# Antibody Fv design against a ribbon-helix-helix domain-containing protein from Alphaproteobacteria

Target sequence: MNVKRSLSLAGHRTSLALEPEFWTAAESLAGQRGQSLAAFVLDIDRTRGARNLASAVRVAVLADLTAPQRAVSSS

Starting Fv, numbered sequentially along each chain: VH: EVQLQQSGAELARPGASVKLSCKASGYTFTDFYIQWVKQRPGQGLEWIGAIDADTGKTRYIQNFKGKATLTADKSSSTAYMQLSSLASEDSAVYYCARKGPGPRNYGMAYWGQGTSVTVSS VL: DIVMTQSPASLSMAIGEKVTIRCITSTDIPNNLNWYQQKPGEPPKLLISEASKRQPGVPSRFSSSGYGTDFVFTIENMLSEDVADYYCLQIYRELRTFGGGTKLEIK

The predicted pose of the binder on its target:
């Protein structure tokens, strides 16, 4: 079930609904980056183009979770 | 430019508490965690914990649970760390820090100047 | 909490020699490792993030590699200004743990 939250993105209130598992993952990822959840979502909002914001956030969470596992040092 | 200005040196007795401050400027305070690091004289760095300046949510390494309490005041753009039940091992320099620019720079790149705490025994 | 084992604890090197410092983690942290330099009386300075990405202004003689649990930091041609303490830091998930540090001195 989706959970709706209101976020302040660059001074504007935006509603976003995600599954609880994705909210948890997004909060954890924002924390790993040392930034607020709102700042994390804002970064995604600014770069998502035409993609739905909820989808963009889910994809960003997925990409980050898989990128460190595939980002092997190759020098 | 991002600046973290820390409060001045503290001298305290064993068993007392002190509250250290870290005033942020040059960025939106609520966008980033403030992290705290301890360094005893001649010793290495120890990460204490972090606070989400937006929500007040905190994280602590196990050794500092019950010792350190992190808070933040959005109106003054200031983060605080209270150290309780002070003992000689709490004598150290304490730093606050923030992540660097860009969405993928996870490190602590901006540092305060440090606050020296001396616990007289 | 993730335990970081950094070695050696101290190292004396001649100018121009290669410096090698290692950091071993108690659990898999993919590339979530930073390296810091600290000179006396100063806060730490971030040199390398994501195990291998040099920060702006950091000379190319500094490098690092590693993935998972085993990480290596290298200075190819030591200069006198490289005398400092060096620390690894894991940043996996929301907690952080420093390595024990390496004191680097001129021989």
């Amino acid at each position: 079930m989706n959970v709706k939250r209101s976020l302040s993105l660059a001074g504007h209130r935006t509603s976003l609904a995600l599954e609880p598992e994705f909210w948890t993952a997004a909060e954890s990822l924002a924390g790993q980056r040392g930034q607020s959840l709102a700042a994390f979502v804002l970064d995604i909002d600014r770069t998502r183009g035409a993609r739905n914001l909820a989808s963009a956030v889910r994809v960003a969470v997925l990409a980050d979770l898989t990128a460190p596992q595939r980002a092997v040092s190759s020098s | 430019e991002v600046q973290l200005q820390q409060s001045g040196a503290e001298l305290a007795r064993p068993g007392a508490s002190v509250k250290l401050s870290c005033k942020a400027s040059g960025y939106t305070f609520t966008d980033f965690y403030i992290q705290w690091v301890k360094q005893r004289p001649g010793q290495g760095l120890e990460w204490i914990g972090a606070i989400d300046a937006d929500t007040g949510k905190t994280r602590y390494i196990q050794n500092f649970k019950g010792k350190a309490t992190l808070t933040a005041d959005k109106s003054s753009s200031t983060a605080y760390m209270q150290l309780s039940s002070l003992a000689s091992e709490d004598s150290a320099v304490y730093y606050c820090a923030r992540k660097g620019p860009g969405p993928r720079n996870y490190g602590m790149a901006y540092w305060g100047q440090g606050t020296s705490v001396t616990v007289s025994s | 909490d993730i335990v970081m084992t950094q070695s050696p604890a101290s190292l004396s090197m001649a100018i121009g020699e290669k410096v090698t410092i290692r950091c071993i983690t108690s659990t898999d942290i993919p590339n979530n490792l930073n390296w810091y330099q600290q000179k006396p009386g100063e806060p730490p300075k971030l040199l390398i993030s994501e195990a291998s990405k040099r920060q702006p202004g950091v000379p190319s003689r500094f490098s690092s590699s590693g993935y998972g649990t085993d990480f290596v930091f290298t200075i190819e041609n030591m200069l006198s200004e490289d005398v400092a303490d060096y620390y690894c830091l894991q940043i996996y998930r929301e907690l952080r743990t420093f390595g024990g540090g390496t004191k680097l001195e001129i021989k």

All structures were computed, and each outcome reflects a comparison between predicted interfaces rather than a measurement.

## 1. Light-chain Tyr92 to Arg

Substituting Arg for light-chain Tyr92, in CDR-L3, was predicted to strengthen binding. The tyrosine had made no stable contact, whereas the arginine formed a hydrogen bond from its main chain to target Gln32, a helical residue. Because the bond used the backbone, the flexible side chain may have helped indirectly, by letting the loop settle against the target. This candidate became the template for further substitutions.

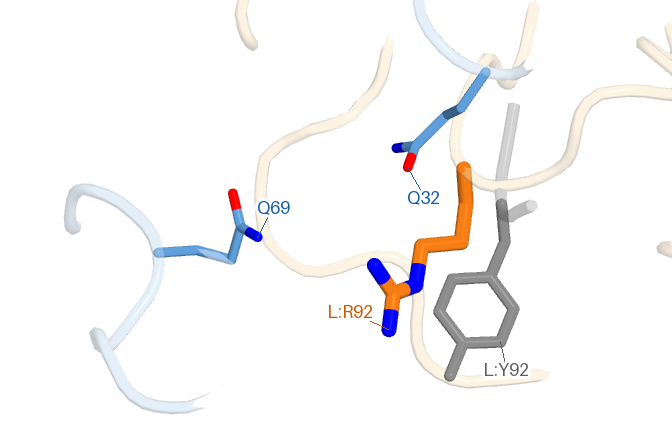
Light-chain Tyr92 to Arg near target Gln32 and Gln69, with the old side chain in gray, the new one in orange and target residues in blue. Dashes in these pictures mark polar contacts in a single prediction; some don't hold up in repeat predictions, and the text doesn't count them.

## 2. Light-chain Arg92 to His

The candidate with His in place of light-chain Arg92 was inferior by the score. The backbone bond to target Gln32 disappeared, although heavy-chain Lys99 gained contact with target Gly34. Like tyrosine, histidine failed to engage the target, suggesting that a ring suited this position less than a long, flexible chain. Arg92 was retained.

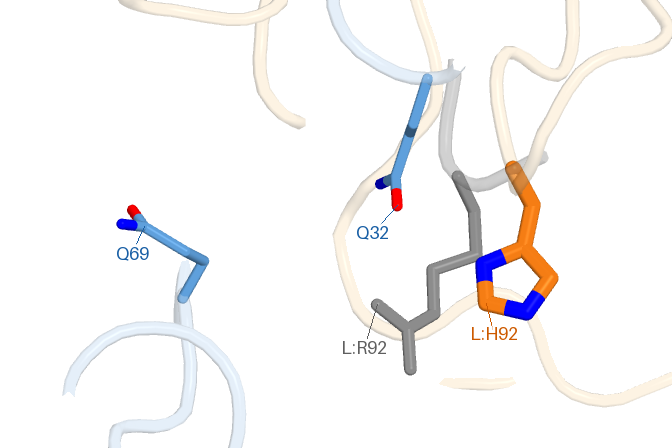
Light-chain Arg92 to His, with target Gln32 and Gln69.

## 3. Light-chain Arg96 to His

Changing light-chain Arg96, also in CDR-L3, to His made the design far less likely to bind, by the model. The arginine had hydrogen-bonded to the backbone of target Gln32; without it, the complex could not be modelled reliably. Histidine is shorter and mostly uncharged, and probably could not supply the same bond. The template was unchanged.

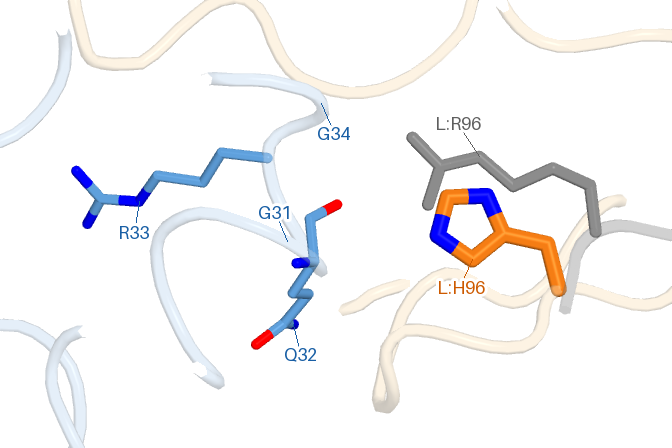
Light-chain Arg96 to His, with target Gly31, Gln32, Arg33 and Gly34.

## 4. Light-chain Asn31 to Val

Replacing light-chain Asn31, in CDR-L1, with Val was predicted to be neutral. The asparagine had rested against target Gln69, in a loop near the C terminus, while valine made no persistent contact. That interaction apparently contributed little, and the substitution was not adopted.

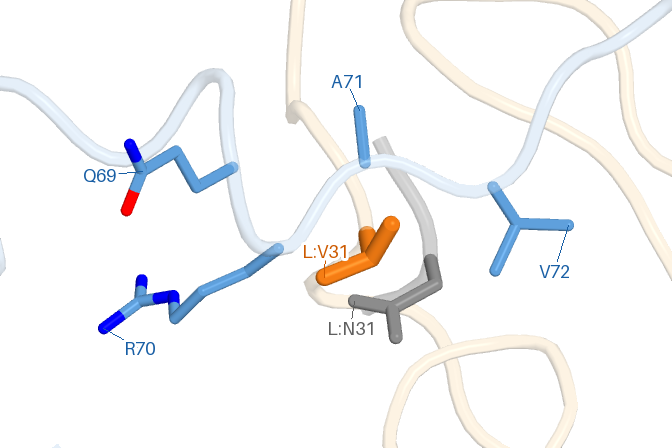
Light-chain Asn31 to Val, with target Gln69, Arg70, Ala71 and Val72.

## 5. Heavy-chain Lys99 to Tyr

With heavy-chain Lys99 of CDR-H3 changed to Tyr, the modelled interaction became much weaker. The lysine had only grazed target Arg33 and Gly34, yet the candidate had no dependable binding geometry. A rigid ring may have crowded the site or disturbed CDR-H3, although such light contacts could not establish the cause. Lys99 was kept.

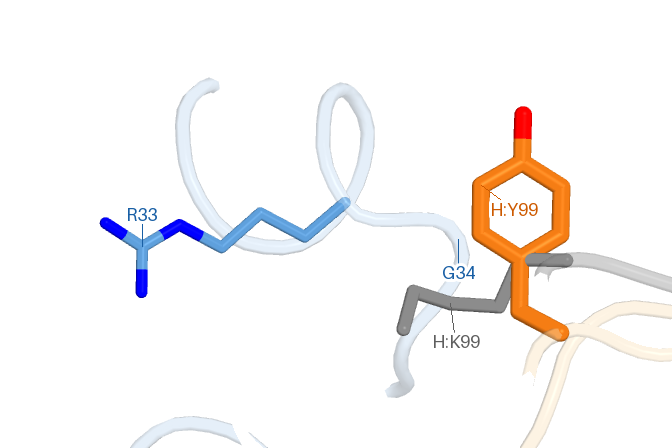
Heavy-chain Lys99 to Tyr, with target Arg33 and Gly34.

## 6. Light-chain Arg96 to Asn

Asn at light-chain position 96 was predicted to be strongly deleterious. The template's arginine bonded to the backbone of target Gln32, but the candidate's placement on the target was uncertain. An amide can donate hydrogen bonds, so polarity alone seemed insufficient without arginine's reach or charge. Arg96 remained.

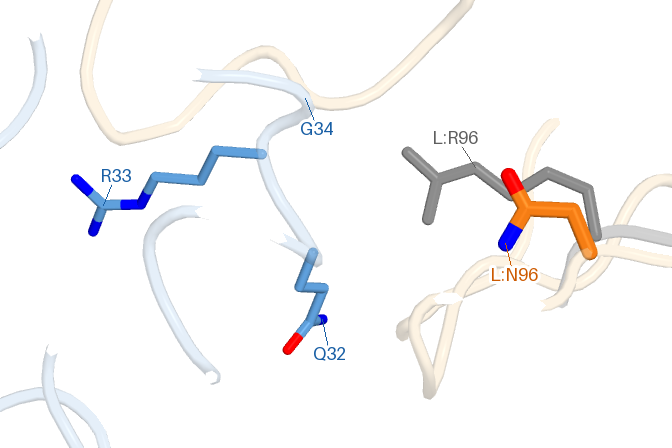
Light-chain Arg96 to Asn, with target Gln32, Arg33 and Gly34.

## 7. Heavy-chain Lys99 to Trp

The substitution of heavy-chain Lys99 to Trp was far inferior by the score and was discarded. In place of lysine's marginal contact with target Arg33 and Gly34, the model found no trustworthy arrangement of the complex. Both aromatic replacements added bulk and removed a positive charge, and either change could have been responsible.

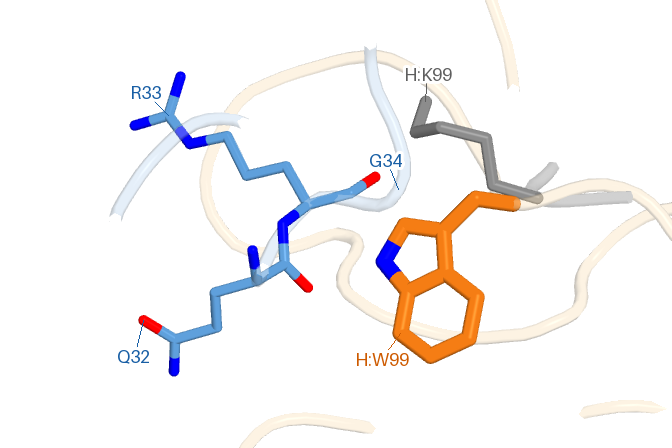
Heavy-chain Lys99 to Trp, with target Gln32, Arg33 and Gly34.

## 8. Light-chain Arg96 to Pro

Changing light-chain Arg96 to Pro was predicted to weaken binding greatly. Proline has no donor to replace arginine's bond to the backbone of target Gln32, and the binding mode became unreliable. Its ring also constrains the main chain, but the similar results with His and Asn pointed to the loss of arginine as the common cause. The template stood.

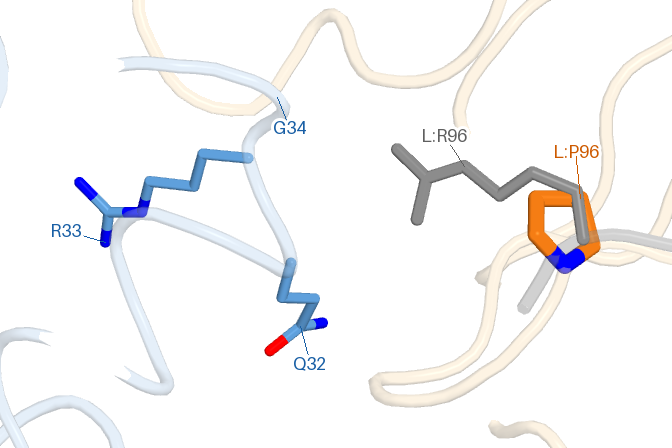
Light-chain Arg96 to Pro, laid onto the earlier design's pose, with target Gln32, Arg33 and Gly34.

## 9. Heavy-chain Tyr106 to Trp

Trp in place of heavy-chain Tyr106, in CDR-H3, was predicted to be beneficial. The tyrosine had lain against target Arg33 and hydrogen-bonded to it. Tryptophan gave up that bond but covered both target Gln32 and Arg33. A broad indole ring suits the long side chains of glutamine and arginine, and the added surface plausibly outweighed the lost bond. Trp106 entered the template.

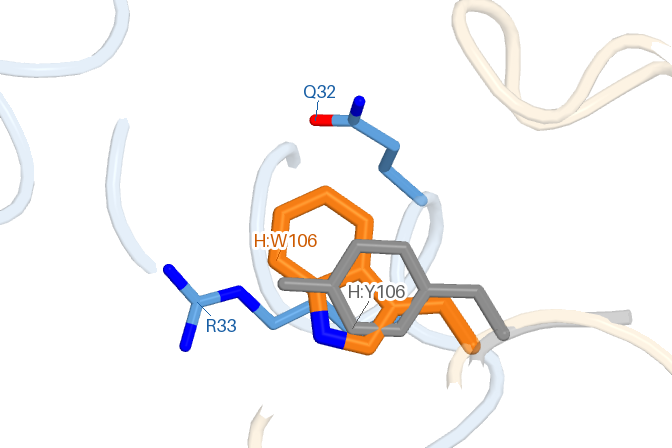
Heavy-chain Tyr106 to Trp, with target Gln32 and Arg33.

## 10. Light-chain Ser52 to Thr

Exchanging light-chain Ser52, in CDR-L2, for Thr left the modelled interaction essentially unchanged. Neither residue engaged the target consistently, so the extra methyl group presumably had nothing to act on. Ser52 was retained.

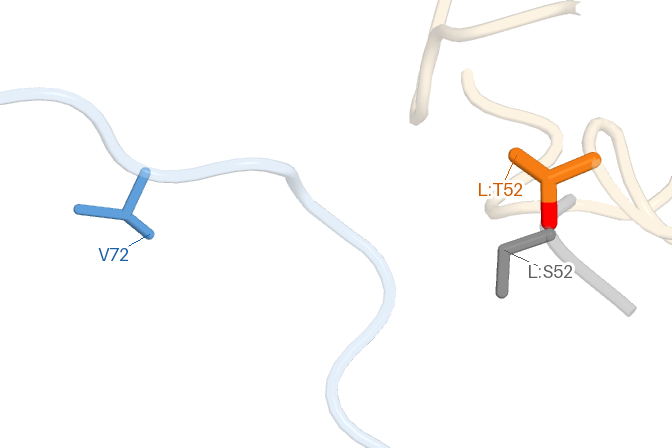
Light-chain Ser52 to Thr, with target Val72.

## 11. Light-chain Asp28 to Leu

The candidate carrying Leu instead of light-chain Asp28, in CDR-L1, was superior by the score. Aspartate had made no lasting contact, whereas leucine nestled against target Pro68 and Val72, nonpolar partners suited to an aliphatic side chain.

Nearby, light-chain Pro30 met target Ala67, and light-chain Arg92 gained contact with target Pro68 and a hydrogen bond to the backbone of target Asp64. Heavy-chain Asp31 lost touch with target Ala39, as did heavy-chain Trp106 with target Gln32. The wider hold on the target's C-terminal region evidently compensated, and Leu28 was carried forward.

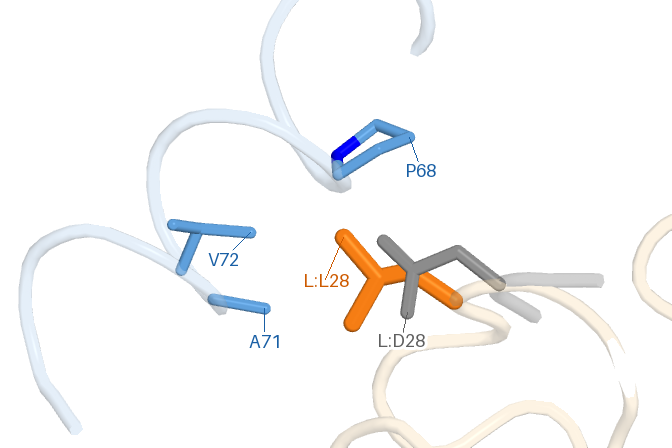
Light-chain Asp28 to Leu, with target Pro68, Ala71 and Val72.

## 12. Heavy-chain Asp54 to Leu

Substituting Leu for heavy-chain Asp54, in CDR-H2, made the design less likely to bind, by the model. Both residues touched target Ser36, but heavy-chain Asp31 lost a backbone hydrogen bond to that serine, while light-chain Ile91 gained one to target Gln32. Leucine may have been a poor neighbour for the polar bonding around the serine. Asp54 stayed in the template.

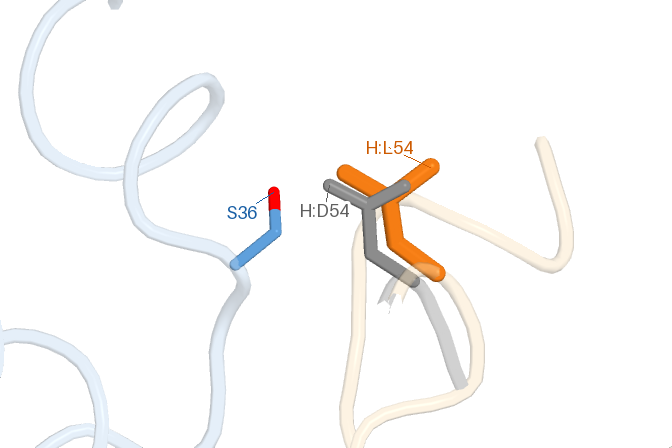
Heavy-chain Asp54 to Leu, with target Ser36.

## 13. Light-chain Asn32 to Ala

When light-chain Asn32, in CDR-L1, was shortened to Ala, the modelled interaction weakened. Its slight contact with target Gln32 vanished. Light-chain Leu28 also parted from target Val72, light-chain Pro30 from target Ala67, and light-chain Arg92 from the backbone of target Asp64. New contacts joined heavy-chain Asp31 to target Ala39 and light-chain Tyr67 to target Val72. The amide may have mattered as a polar partner for the glutamine, and Asn32 was kept.

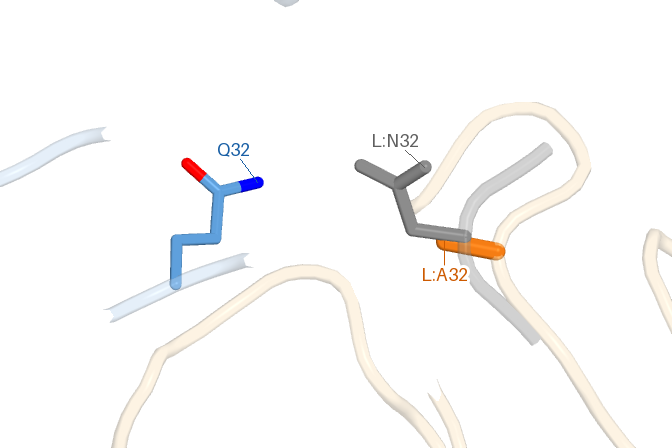
Light-chain Asn32 to Ala, with target Gln32.

## 14. Heavy-chain Asp31 to Leu

Leu in place of heavy-chain Asp31, in CDR-H1, was about equal to the template by the score. Backbone hydrogen bonding to target Ser36 persisted, as suits an interaction that needs no particular side chain, and leucine added contact with target Ala39. Light-chain Leu28, Pro30 and Arg92 lost the same contacts as in the preceding candidate, so either the gain offset them or they counted for little. The substitution was not adopted.

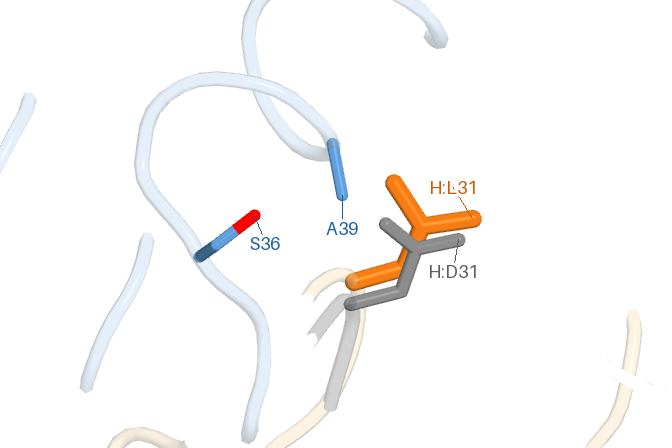
Heavy-chain Asp31 to Leu, with target Ser36 and Ala39.

## 15. Light-chain Arg96 to Pro

Light-chain Arg96 to Pro, now tested alongside heavy-chain Trp106 and light-chain Leu28, was again predicted to be strongly deleterious. Without the arginine that bonded to the backbone of target Gln32, the model could not place the Fv with confidence. Gains elsewhere had apparently not made this residue dispensable, and it was retained.

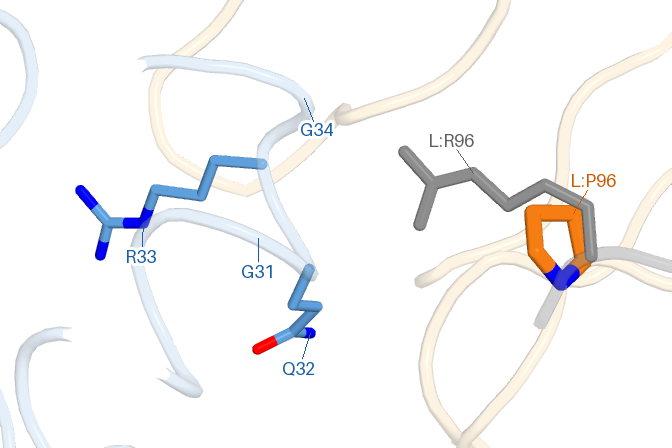
Light-chain Arg96 to Pro, laid onto the earlier design's pose, with target Gly31, Gln32, Arg33 and Gly34.

## 16. Light-chain Pro30 to Arg

Replacing light-chain Pro30, in CDR-L1, with Arg was predicted to strengthen binding. Proline had leaned on target Ala67 and Pro68. Arginine lay along target Ala67 and Gln69 and reached the helical target Asp64, forming a salt bridge and a hydrogen bond to its backbone. This pairing of opposite charges probably drove the gain.

Light-chain Arg92 gave up its own bond to target Asp64, and light-chain Leu28 shifted from target Pro68 and Val72 to Arg70. Heavy-chain Asp31 and Trp106 recovered their contacts with target Ala39 and Gln32, respectively. The candidate became the template.

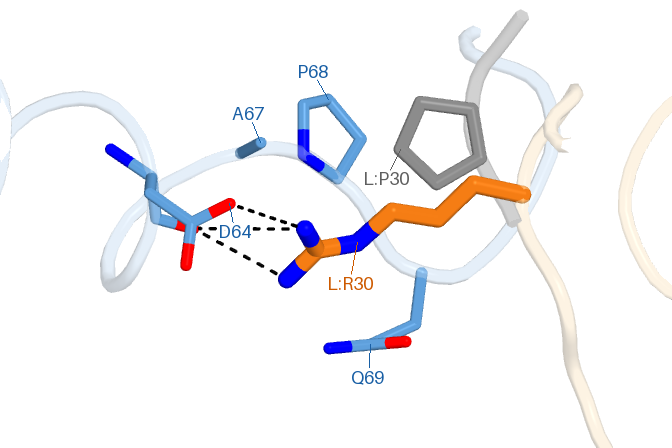
Light-chain Pro30 to Arg, with target Asp64, Ala67, Pro68 and Gln69.

## 17. Heavy-chain Asp52 to Glu

Lengthening heavy-chain Asp52, in CDR-H2, to Glu was predicted to weaken binding. Aspartate had brushed target Ser36; glutamate made no regular contact, and heavy-chain Asp54 also lost its contact with the serine. As the charge was conserved, the extra length probably upset the local fit. Asp52 was kept.

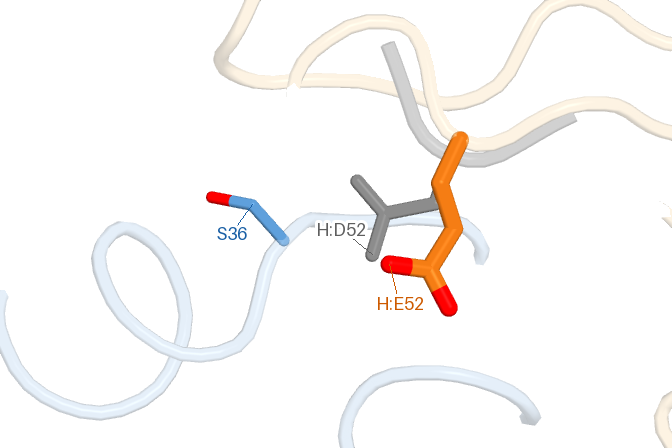
Heavy-chain Asp52 to Glu, with target Ser36.

## The final design and what the target favors

The best design was candidate 16, which combined light-chain Tyr92 to Arg, Asp28 to Leu and Pro30 to Arg with heavy-chain Tyr106 to Trp. It was far superior to the starting Fv by the score, and its interface was predicted with confidence.

Final sequence: VH: EVQLQQSGAELARPGASVKLSCKASGYTFTDFYIQWVKQRPGQGLEWIGAIDADTGKTRYIQNFKGKATLTADKSSSTAYMQLSSLASEDSAVYYCARKGPGPRNWGMAYWGQGTSVTVSS VL: DIVMTQSPASLSMAIGEKVTIRCITSTLIRNNLNWYQQKPGEPPKLLISEASKRQPGVPSRFSSSGYGTDFVFTIENMLSEDVADYYCLQIRRELRTFGGGTKLEIK

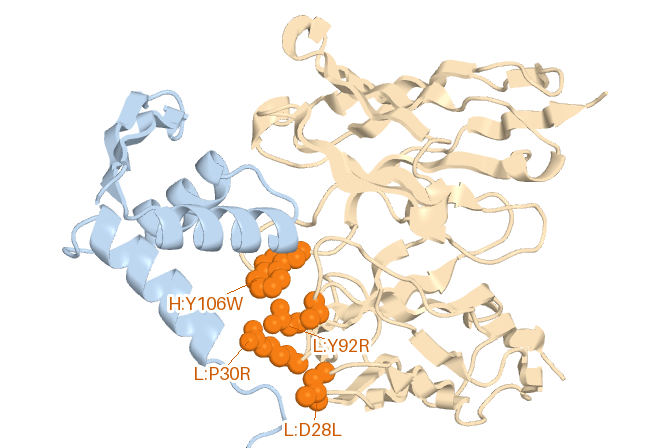
The whole final complex, with the target in pale blue, the binder in pale orange and side chains that differ from the start as orange spheres.

The predictions favored a binder centred on target Gly31 to Ser36, where a helix gives way to a loop. Target Gln32 was hydrogen-bonded by light-chain Arg96 and Asn32 and by the backbones of light-chain Ile91 and Arg92. A broad aromatic at heavy-chain position 106 covered target Gln32 and Arg33. Heavy-chain Phe32 and Tyr33, whose replacement was not tested, lay against target Gln35, while the backbones of heavy-chain Tyr33 and Asp31 bonded to target Gly34 and Ser36, respectively.

At a second patch, target Asp64 to Ala71, the predictions favored a long, positive side chain at light-chain position 30 and a nonpolar one at position 28, with light-chain framework Tyr67 lying along the target loop.

They disfavored, above all, shorter replacements for light-chain Arg96 and aromatic replacements for heavy-chain Lys99. Smaller penalties argued against rings at light-chain position 92, truncation of light-chain Asn32, and longer or hydrophobic substitutes for heavy-chain Asp52 and Asp54, respectively, beside target Ser36.